# Mutating an antibody Fv against a DUF6980 family protein

The target, a DUF6980 family protein from Bacteroidota: MDLKTFKKLYKRFNQFPLSKQEWEAPEYEKYQEALHDDNDCGDWYLKQKIKEAGIHYKRFCCLSMAYRLVEDKLRNIEGNVDRIMTYNKGHKTFGIPIHDGGASYIKIAYCPWCGKDLSGYPVPVARCASGSV

The starting Fv, with its heavy chain (HC) and light chain (LC) each numbered sequentially: VH: EVQLQESGPSLVKPSQTLSLTCSVTGDKVSKNHWSWIRKFPGNKLEYMGYIKKKGDAYYHPSLKSRISITRDTSKNQYYLQLNSVTTEDTATYYCASLFKFVWGAGTTVTVSS VL: DIVLTQSPATLSVTPGDSVSLSCRASQSVFEFLHWYQQKSHESPRLLIKYAQQEASGIPSRFSGSGSGTDFTLSINSVETEDFGMYFCQQFFLKKFTFGGGTKLEIK

In silico complex, binder last:
């Protein structure tokens, strides 16, 4: 499925709840196939979800880093979900949280996914409420 | 109506290759994505991999060195090959459609000397 | 990799009780979570796809809810035929995992 078509189907199906007519539409199955199995469609979907959370994904070193730093904003559920990546704005450092009930973390110098040198790397900042990312 | 049926040996010796066939009716194997899933003793399910409608396959990383999923569009079948089996590969094996959520009945394979 | 944690591992109930089964994902899978029932000697049966869409031919007492990381399968007024294993499964961006299952058994 080309990306232009996928984006149109996203606008159609990224609304909840969907009617039973929309759940049963042949286009829904094709949309789900493309989302999960087409690299361009899947990557665009994740970028779009990050963008809807108020985060500019292009300022991150890679999509994996962007997703891990903003996954709290993508979760709309009370819960004690352990993050695997954090960014400290005061020190401008990336780290792996130590889940000891505090804000402790192990500093990292390189992205675990793409290998980018993180020294001085700016983290995109949404001016939306609450998010430190 | 899509139906899937697994076939193959019920007993395989350690170090041999496990070979299973999934026969598809009610759909063309070339027009969908098809998967293999297994259930271990103790009710644990493991996703093994799938073959895409384009013919290329994706495998779970833990199995990647010894798994192969292929198809034959003229027979409307797809296949699992699992090399160098051990007793830990004893399981019920299912073929399934990836996006239609249809499963075969399953076939139990025991790996034993 | 994405881990699906189901709780409780075993749920003992009397027919007629209403119950909820939990599935929690280690990272967001959005709505791409599915629920299956598996009885002894049977293949898995799809109950709910995409978190909340009822599969064709399932009883209306089954419903799904949640998105992101926290998902629930609800059974309103359990019947004797409902006892068995329940699995959640996700497929998101080529990642496939199953939960460890919840056994629904008679009290």
């Amino acid at each position: 499925m080309d990306l232009k078509t996928f984006k149109k189907l996203y606008k159609r199906f990224n609304q909840f709840p969907l009617s039973k007519q929309e759940w049963e539409a042949p286009e829904y199955e094709k949309y789900q196939e493309a989302l999960h199995d087409d690299n361009d469609c899947g990557d665009w979907y994740l970028k779009q979800k990050i963008k809807e959370a108020g985060i500019h994904y292009k300022r991150f070193c890679c999509l994996s880093m962007a997703y891990r730093l903003v996954e709290d904003k993508l979760r709309n559920i009370e819960g004690n979900v352990d993050r695997i990546m954090t960014y400290n704005k005061g020190h401008k450092t990336f780290g792996i949280p130590i889940h000891d009930g505090g804000a402790s973390y192990i500093k990292i110098a390189y992205c675990p996914w793409c290998g980018k040198d993180l020294s001085g790397y700016p983290v995109p900042v949404a001016r939306c409420a609450s998010g430190s990312v | 109506e899509v139906q899937l049926q697994e076939s193959g040996p019920s007993l395989v010796k350690p170090s041999q290759t496990l070979s299973l066939t999934c026969s598809v009716t009610g759909d063309k194997v070339s027009k969908n994505h098809w998967s293999w899933i297994r259930k271990f003793p103790g009710n644990k399910l493991e996703y093994m991999g799938y073959i895409k409608k384009k013919g290329d396959a994706y495998y779970h990383p833990s199995l990647k060195s010894r798994i192969s999923i292929t198809r034959d569009t003229s027979k409307n079948q797809y296949y699992l090959q699992l090399n160098s089996v051990t007793t830990e590969d004893t399981a019920t094996y299912y073929c399934a459609s990836l996006f239609k959520f249809v499963w075969g009945a399953g076939t139990t394979v025991t790996v034993s000397s | 990799d994405i881990v699906l944690t189901q709780s409780p591992a075993t749920l003992s109930v009397t027919p007629g009780d209403s119950v909820s089964l939990s599935c929690r994902a280690s990272q967001s899978v959005f709505e791409f979570l599915h629920w299956y029932q598996q009885k002894s000697h049977e293949s898995p049966r799809l109950l709910i796809k995409y978190a909340q869409q009822e599969a064709s031919g399932i009883p209306s007492r089954f419903s799904g809810s949640g998105s992101g990381t926290d998902f629930t399968l609800s059974i309103n007024s359990v019947e004797t035929e409902d006892f068995g294993m329940y699995f959640c499964q996700q497929f998101f961006l080529k990642k496939f995992t199953f939960g460890g299952g919840t056994k629904l058994e008679i009290k």

All structures and outcomes here are computed predictions, with no lab measurement behind them.

## The CDR3 loops and their neighbors

The first variant combines HC Phe99→Leu and LC Phe91→Ile. Both phenylalanines rest against the target's His36 (residues without a chain label are the target's). HC Phe99 also touches Glu33, and LC Phe91 forms a backbone hydrogen bond with His36. Predicted binding is weaker, so the starting design remains the baseline. Both replacements touch only His36, the hydrogen bond disappears, and HC Tyr50 and HC Lys52 lose Asp37. The smaller side chains may support this region less well.

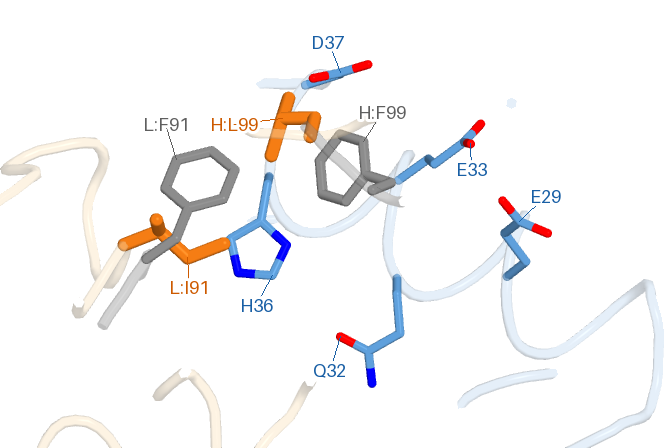
HC Phe99→Leu and LC Phe91→Ile near Glu33, His36 and Asp37, with old side chains gray, new ones orange and target residues blue. Here and below, any dashes link polar atoms that lie close in one sampled model; the description keeps to bonds found in a majority of the models.

Next, HC Phe99→His comes with LC Glu31→Tyr, at a position that touches Phe16. Computed binding goes down. The complex is too uncertain to read contacts from, though histidine's polar ring may substitute poorly for phenylalanine.

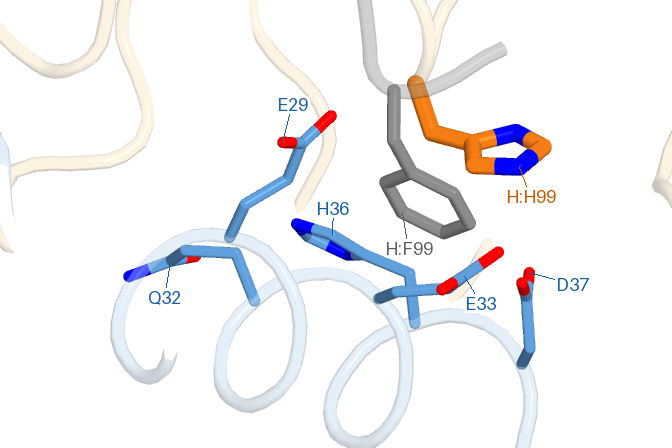
HC Phe99→His beside Glu33 and His36.

LC Phe30→Tyr and LC Phe92→Leu alter two rings that share Tyr45. LC Phe30 also meets Leu46 and Lys49, and LC Phe92 meets Leu35. The variant ranks worse and has no reliable structure. This largely hydrophobic patch may dislike the added hydroxyl, the lost ring, or both.

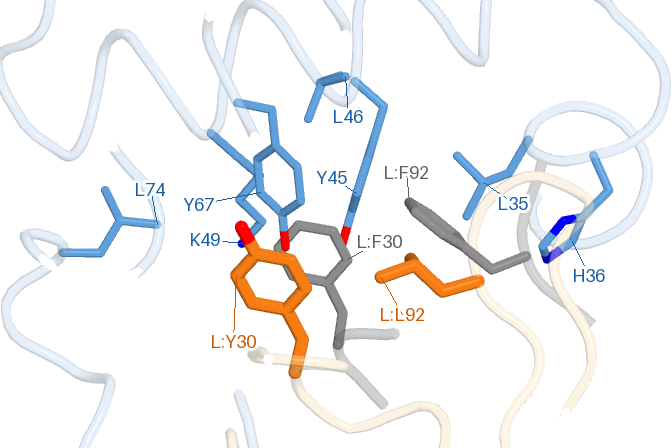
LC Phe30→Tyr and LC Phe92→Leu around Leu35, Tyr45, Leu46 and Lys49.

HC Phe99→Leu returns with LC Tyr50→His, replacing a ring that lies against Tyr28 and Gln32. Predicted affinity is about the same, and the baseline stays. HC Leu99 keeps only Glu33, LC His50 keeps only Tyr28, and HC Lys52 again loses Asp37. These losses seem tolerable, which casts suspicion on LC Phe91→Ile in the first variant.

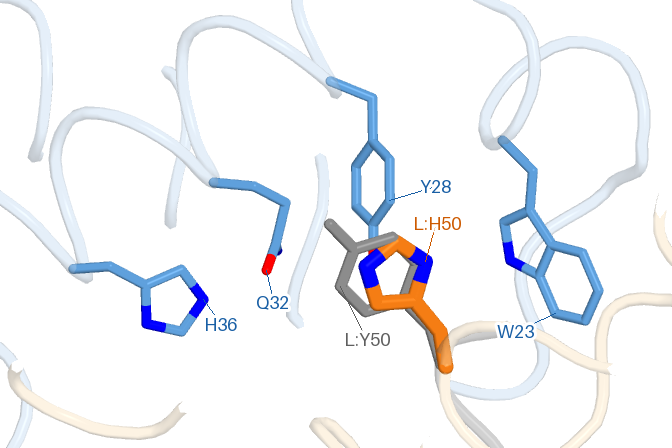
LC Tyr50→His near Tyr28 and Gln32.

HC Lys100→Tyr changes the salt-bridge partner of Glu29, while LC Leu93→Asn changes a residue sitting against Gly42. The pair is predicted to weaken binding. Neither new side chain can be placed reliably, but losing the charge pair is a plausible cost.

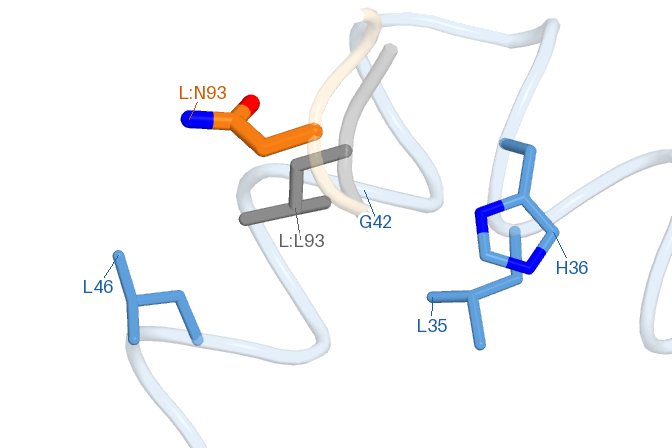
LC Leu93→Asn near His36 and Gly42.

## The light-chain face and the acidic edge

LC Phe30→Pro and LC Leu93→Ala shrink the residues covering Tyr45, Leu46 and Lys49, and Gly42, respectively. Predicted binding is much weaker, with no dependable binding mode. Proline offers far less surface than phenylalanine and may also distort CDR-L1.

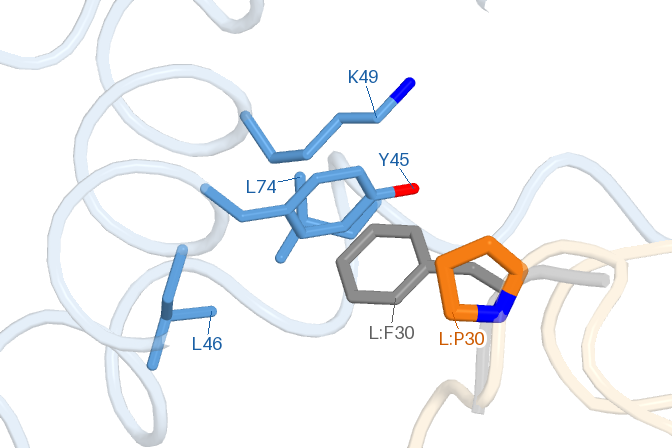
LC Phe30→Pro, laid onto the baseline's pose, beside Tyr45, Leu46 and Lys49.

HC Lys53→Asn replaces the salt-bridge partner of Glu33, and LC Tyr50→Ile replaces the ring on Tyr28 and Gln32. Computed binding hardly moves, so neither is kept. HC Asn53 only grazes Glu33, and LC Ile50 contacts Phe16 instead. Added packing between HC Tyr50 and Asp37, and a backbone hydrogen bond between LC Leu93 and His36, may offset the losses.

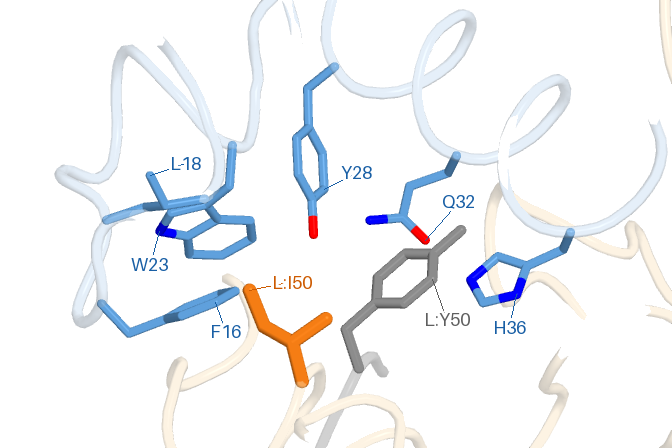
LC Tyr50→Ile among Phe16, Tyr28 and Gln32.

LC Glu31→Tyr, at the Phe16 contact, now accompanies LC Phe92→Asn, at the Leu35 and Tyr45 contact. Predicted affinity is far lower. The structure is unreliable, but a small amide is probably a poor match for those hydrophobic neighbors.

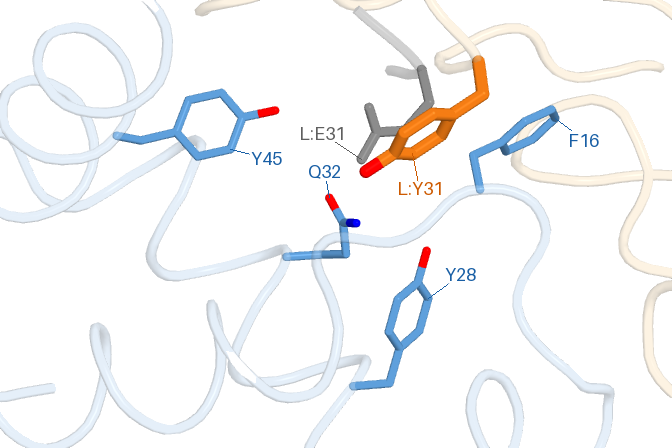
LC Glu31→Tyr near Phe16 and Tyr45.

HC Phe99→His and LC Phe92→Gly replace the rings on Glu33 and His36, and on Leu35 and Tyr45. This variant ranks worse, and its contacts cannot be trusted. Glycine leaves no side chain to cover Leu35, although either mutation could be responsible.

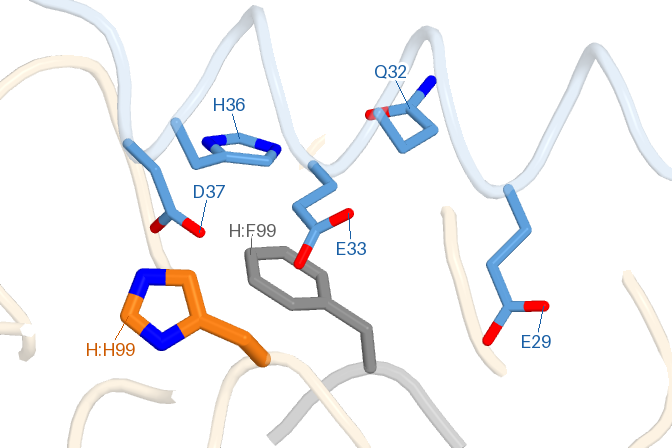
HC Phe99→His near Gln32, Glu33 and His36.

LC Glu31→Ser and LC Leu93→His change the residues touching Phe16 and Gly42. Computed binding goes down. With the docking uncertain, no contact explains why.

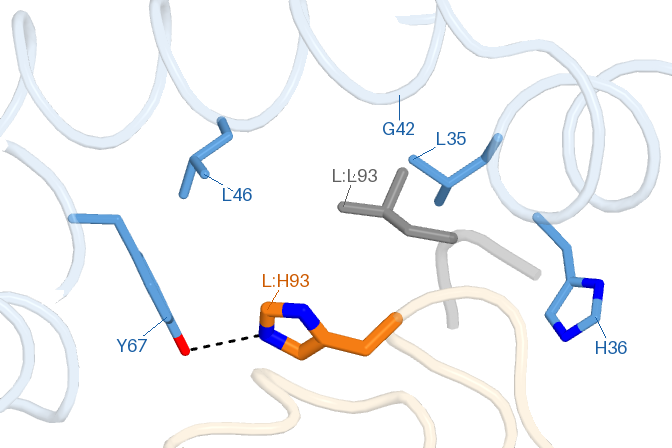
LC Leu93→His near Leu35, His36 and Gly42.

LC Glu31→Asp shortens the side chain on Phe16, and LC Gln52→Gly removes one on Trp23. Predicted binding is weaker. No firm pose emerges, but shorter residues may simply fail to reach these aromatics.

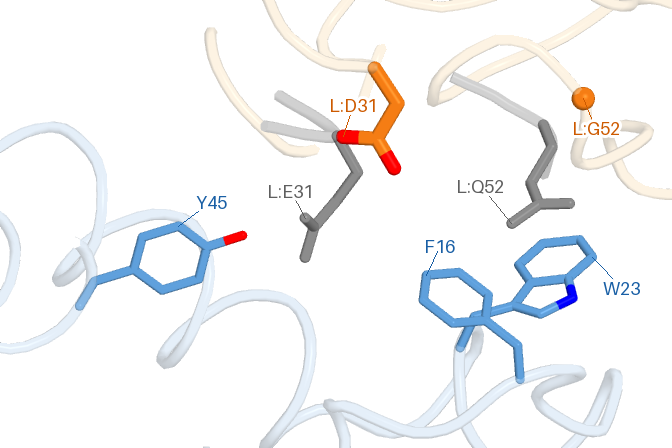
LC Glu31→Asp and LC Gln52→Gly near Phe16 and Trp23.

LC Phe30→Ile, on the Tyr45, Leu46 and Lys49 patch, is paired with LC Leu93→Lys, next to Gly42. Predicted affinity drops sharply, and the binding mode is unclear. Every LC Phe30 replacement has ranked worse, suggesting that its flat, nonpolar ring matters, though none is tested alone.

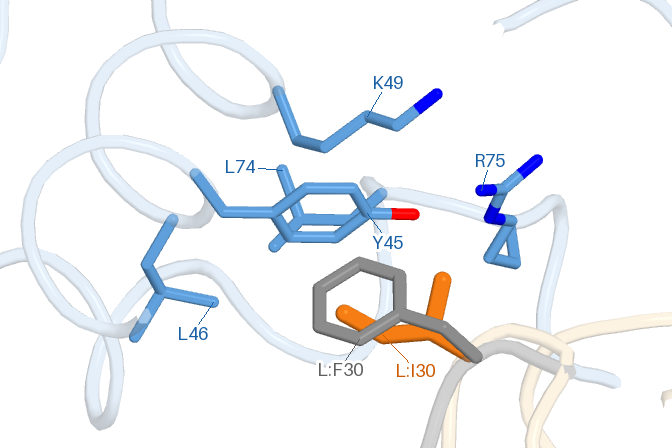
LC Phe30→Ile beside Tyr45, Leu46 and Lys49.

HC Phe99→Leu, over Glu33 and His36, now joins LC Phe92→Arg, over Leu35 and Tyr45. The variant ranks far worse and yields no trustworthy complex. Since HC Leu99 is tolerated in another pairing, the likelier problem is arginine's charge on a hydrophobic patch.

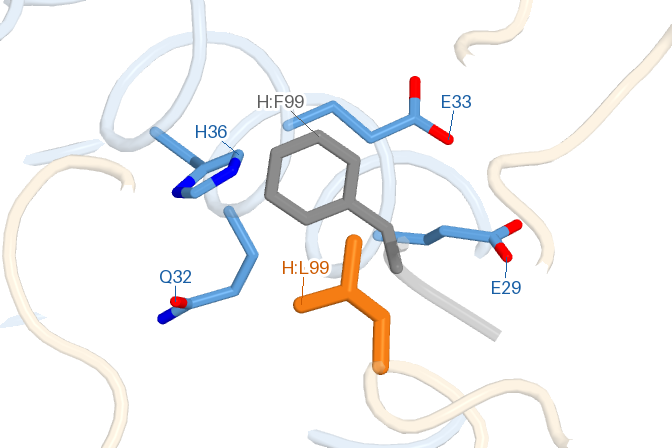
HC Phe99→Leu near Glu33 and His36.

## Around Asp37, Trp23 and Gly42

HC His33→Tyr changes a residue that only brushes Glu33 and Asp37, and LC Gln53→Met changes one resting on Trp23. Predicted binding is stronger, and this becomes the baseline. HC Tyr33 lies against both acidic residues and hydrogen-bonds to Asp37, while LC Met53 spans Trp23 and Tyr28. Elsewhere, HC Tyr50 and HC Lys100 add packing on Asp37 and Glu29, and the LC Leu93 backbone hydrogen-bonds to His36. Tyrosine's reach and methionine's flexible, nonpolar chain could both contribute.

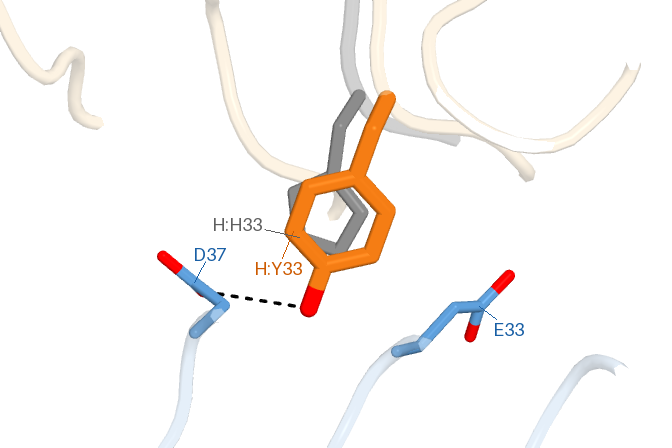
HC His33→Tyr beside Glu33 and Asp37.

On that baseline come LC Gln52→Tyr, at a Trp23 contact, and LC Leu93→Arg, at the residue touching Gly42 and His36. Computed binding goes up, and both are carried forward. LC Tyr52 nestles against Phe16, Pro17 and Trp23 and hydrogen-bonds to the Leu18 backbone. LC Arg93 keeps the earlier contacts, adding a salt bridge to Asp43 and a hydrogen bond to the Gly42 backbone. These gains apparently outweigh LC Lys94 losing His36, Asp37 and Asn39. Lysine at LC position 93 fared badly alongside LC Phe30→Ile, so positive charge alone is no guarantee.

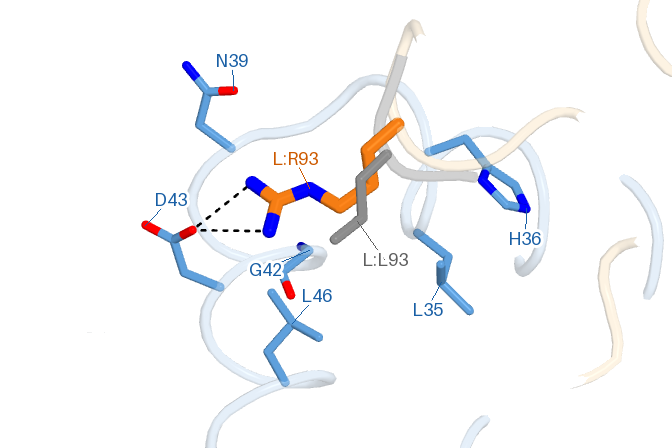
LC Leu93→Arg near His36, Gly42 and Asp43.

HC Lys52→Arg changes the salt-bridge partner of Asp37, and HC Phe99→Tyr changes a ring that now covers Glu29, Gln32, Glu33 and His36. Predicted affinity is essentially unchanged, so the baseline stands. HC Arg52 keeps the salt bridge and adds a hydrogen bond to the Asp37 backbone, HC Tyr99 keeps the same neighbors, and LC Thr69 loses Ile77. Both swaps largely preserve the existing chemistry, which may explain the tie.

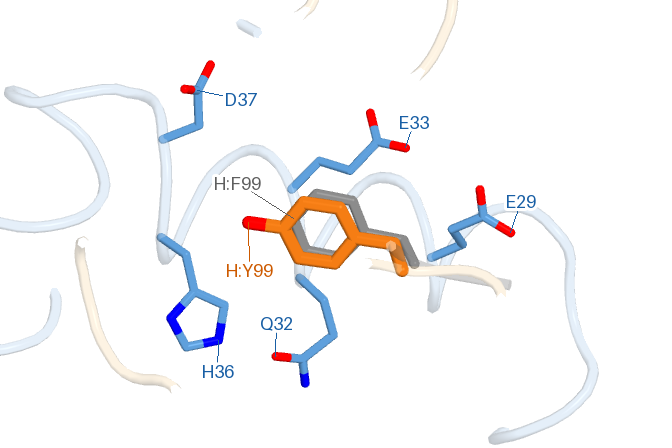
HC Phe99→Tyr beside Glu29, Gln32, Glu33 and His36.

## What this target wants

The best design carries HC His33→Tyr, LC Gln52→Tyr, LC Gln53→Met and LC Leu93→Arg. It ranks far better than the start, with a moderately confident predicted interface.

Its sequence: VH: EVQLQESGPSLVKPSQTLSLTCSVTGDKVSKNYWSWIRKFPGNKLEYMGYIKKKGDAYYHPSLKSRISITRDTSKNQYYLQLNSVTTEDTATYYCASLFKFVWGAGTTVTVSS VL: DIVLTQSPATLSVTPGDSVSLSCRASQSVFEFLHWYQQKSHESPRLLIKYAYMEASGIPSRFSGSGSGTDFTLSINSVETEDFGMYFCQQFFRKKFTFGGGTKLEIK

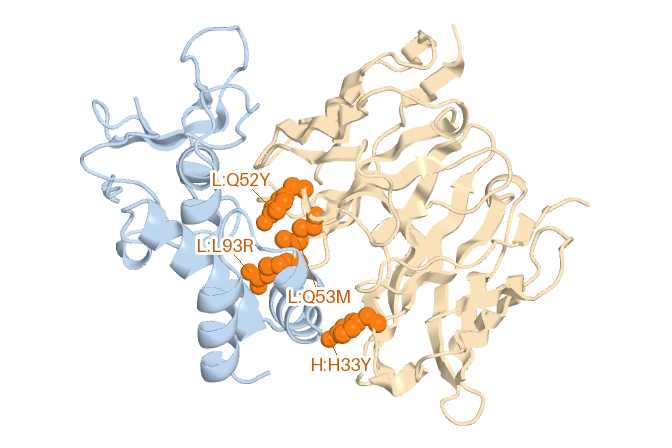
The final complex, with the target pale blue, the binder pale orange and the mutated side chains as orange spheres.

The predictions favor phenylalanine at LC positions 30 and 92, against the patch formed by Leu35, Tyr45 and Leu46, with LC Phe32 alongside. His36 sits against LC Phe91 and HC Phe99, where tyrosine also appears acceptable. Around Phe16 and Trp23, they favor large aromatic or nonpolar side chains, namely LC Tyr52 and LC Met53.

The acidic residues suit hydrogen-bond donors and positive charges: HC Tyr33, HC Tyr50 and HC Lys52 at Asp37, HC Lys100 at Glu29, and LC Arg93 at Asp43. LC position 50 and HC position 53 look more forgiving.

The predictions argue against replacing LC Phe30 or LC Phe92, especially with proline at the former or a polar or charged residue at the latter. Histidine at HC position 99 and changes to LC Glu31 also appear only in variants that rank worse. Because every mutation is tested in a pair, these single-position preferences remain inferences.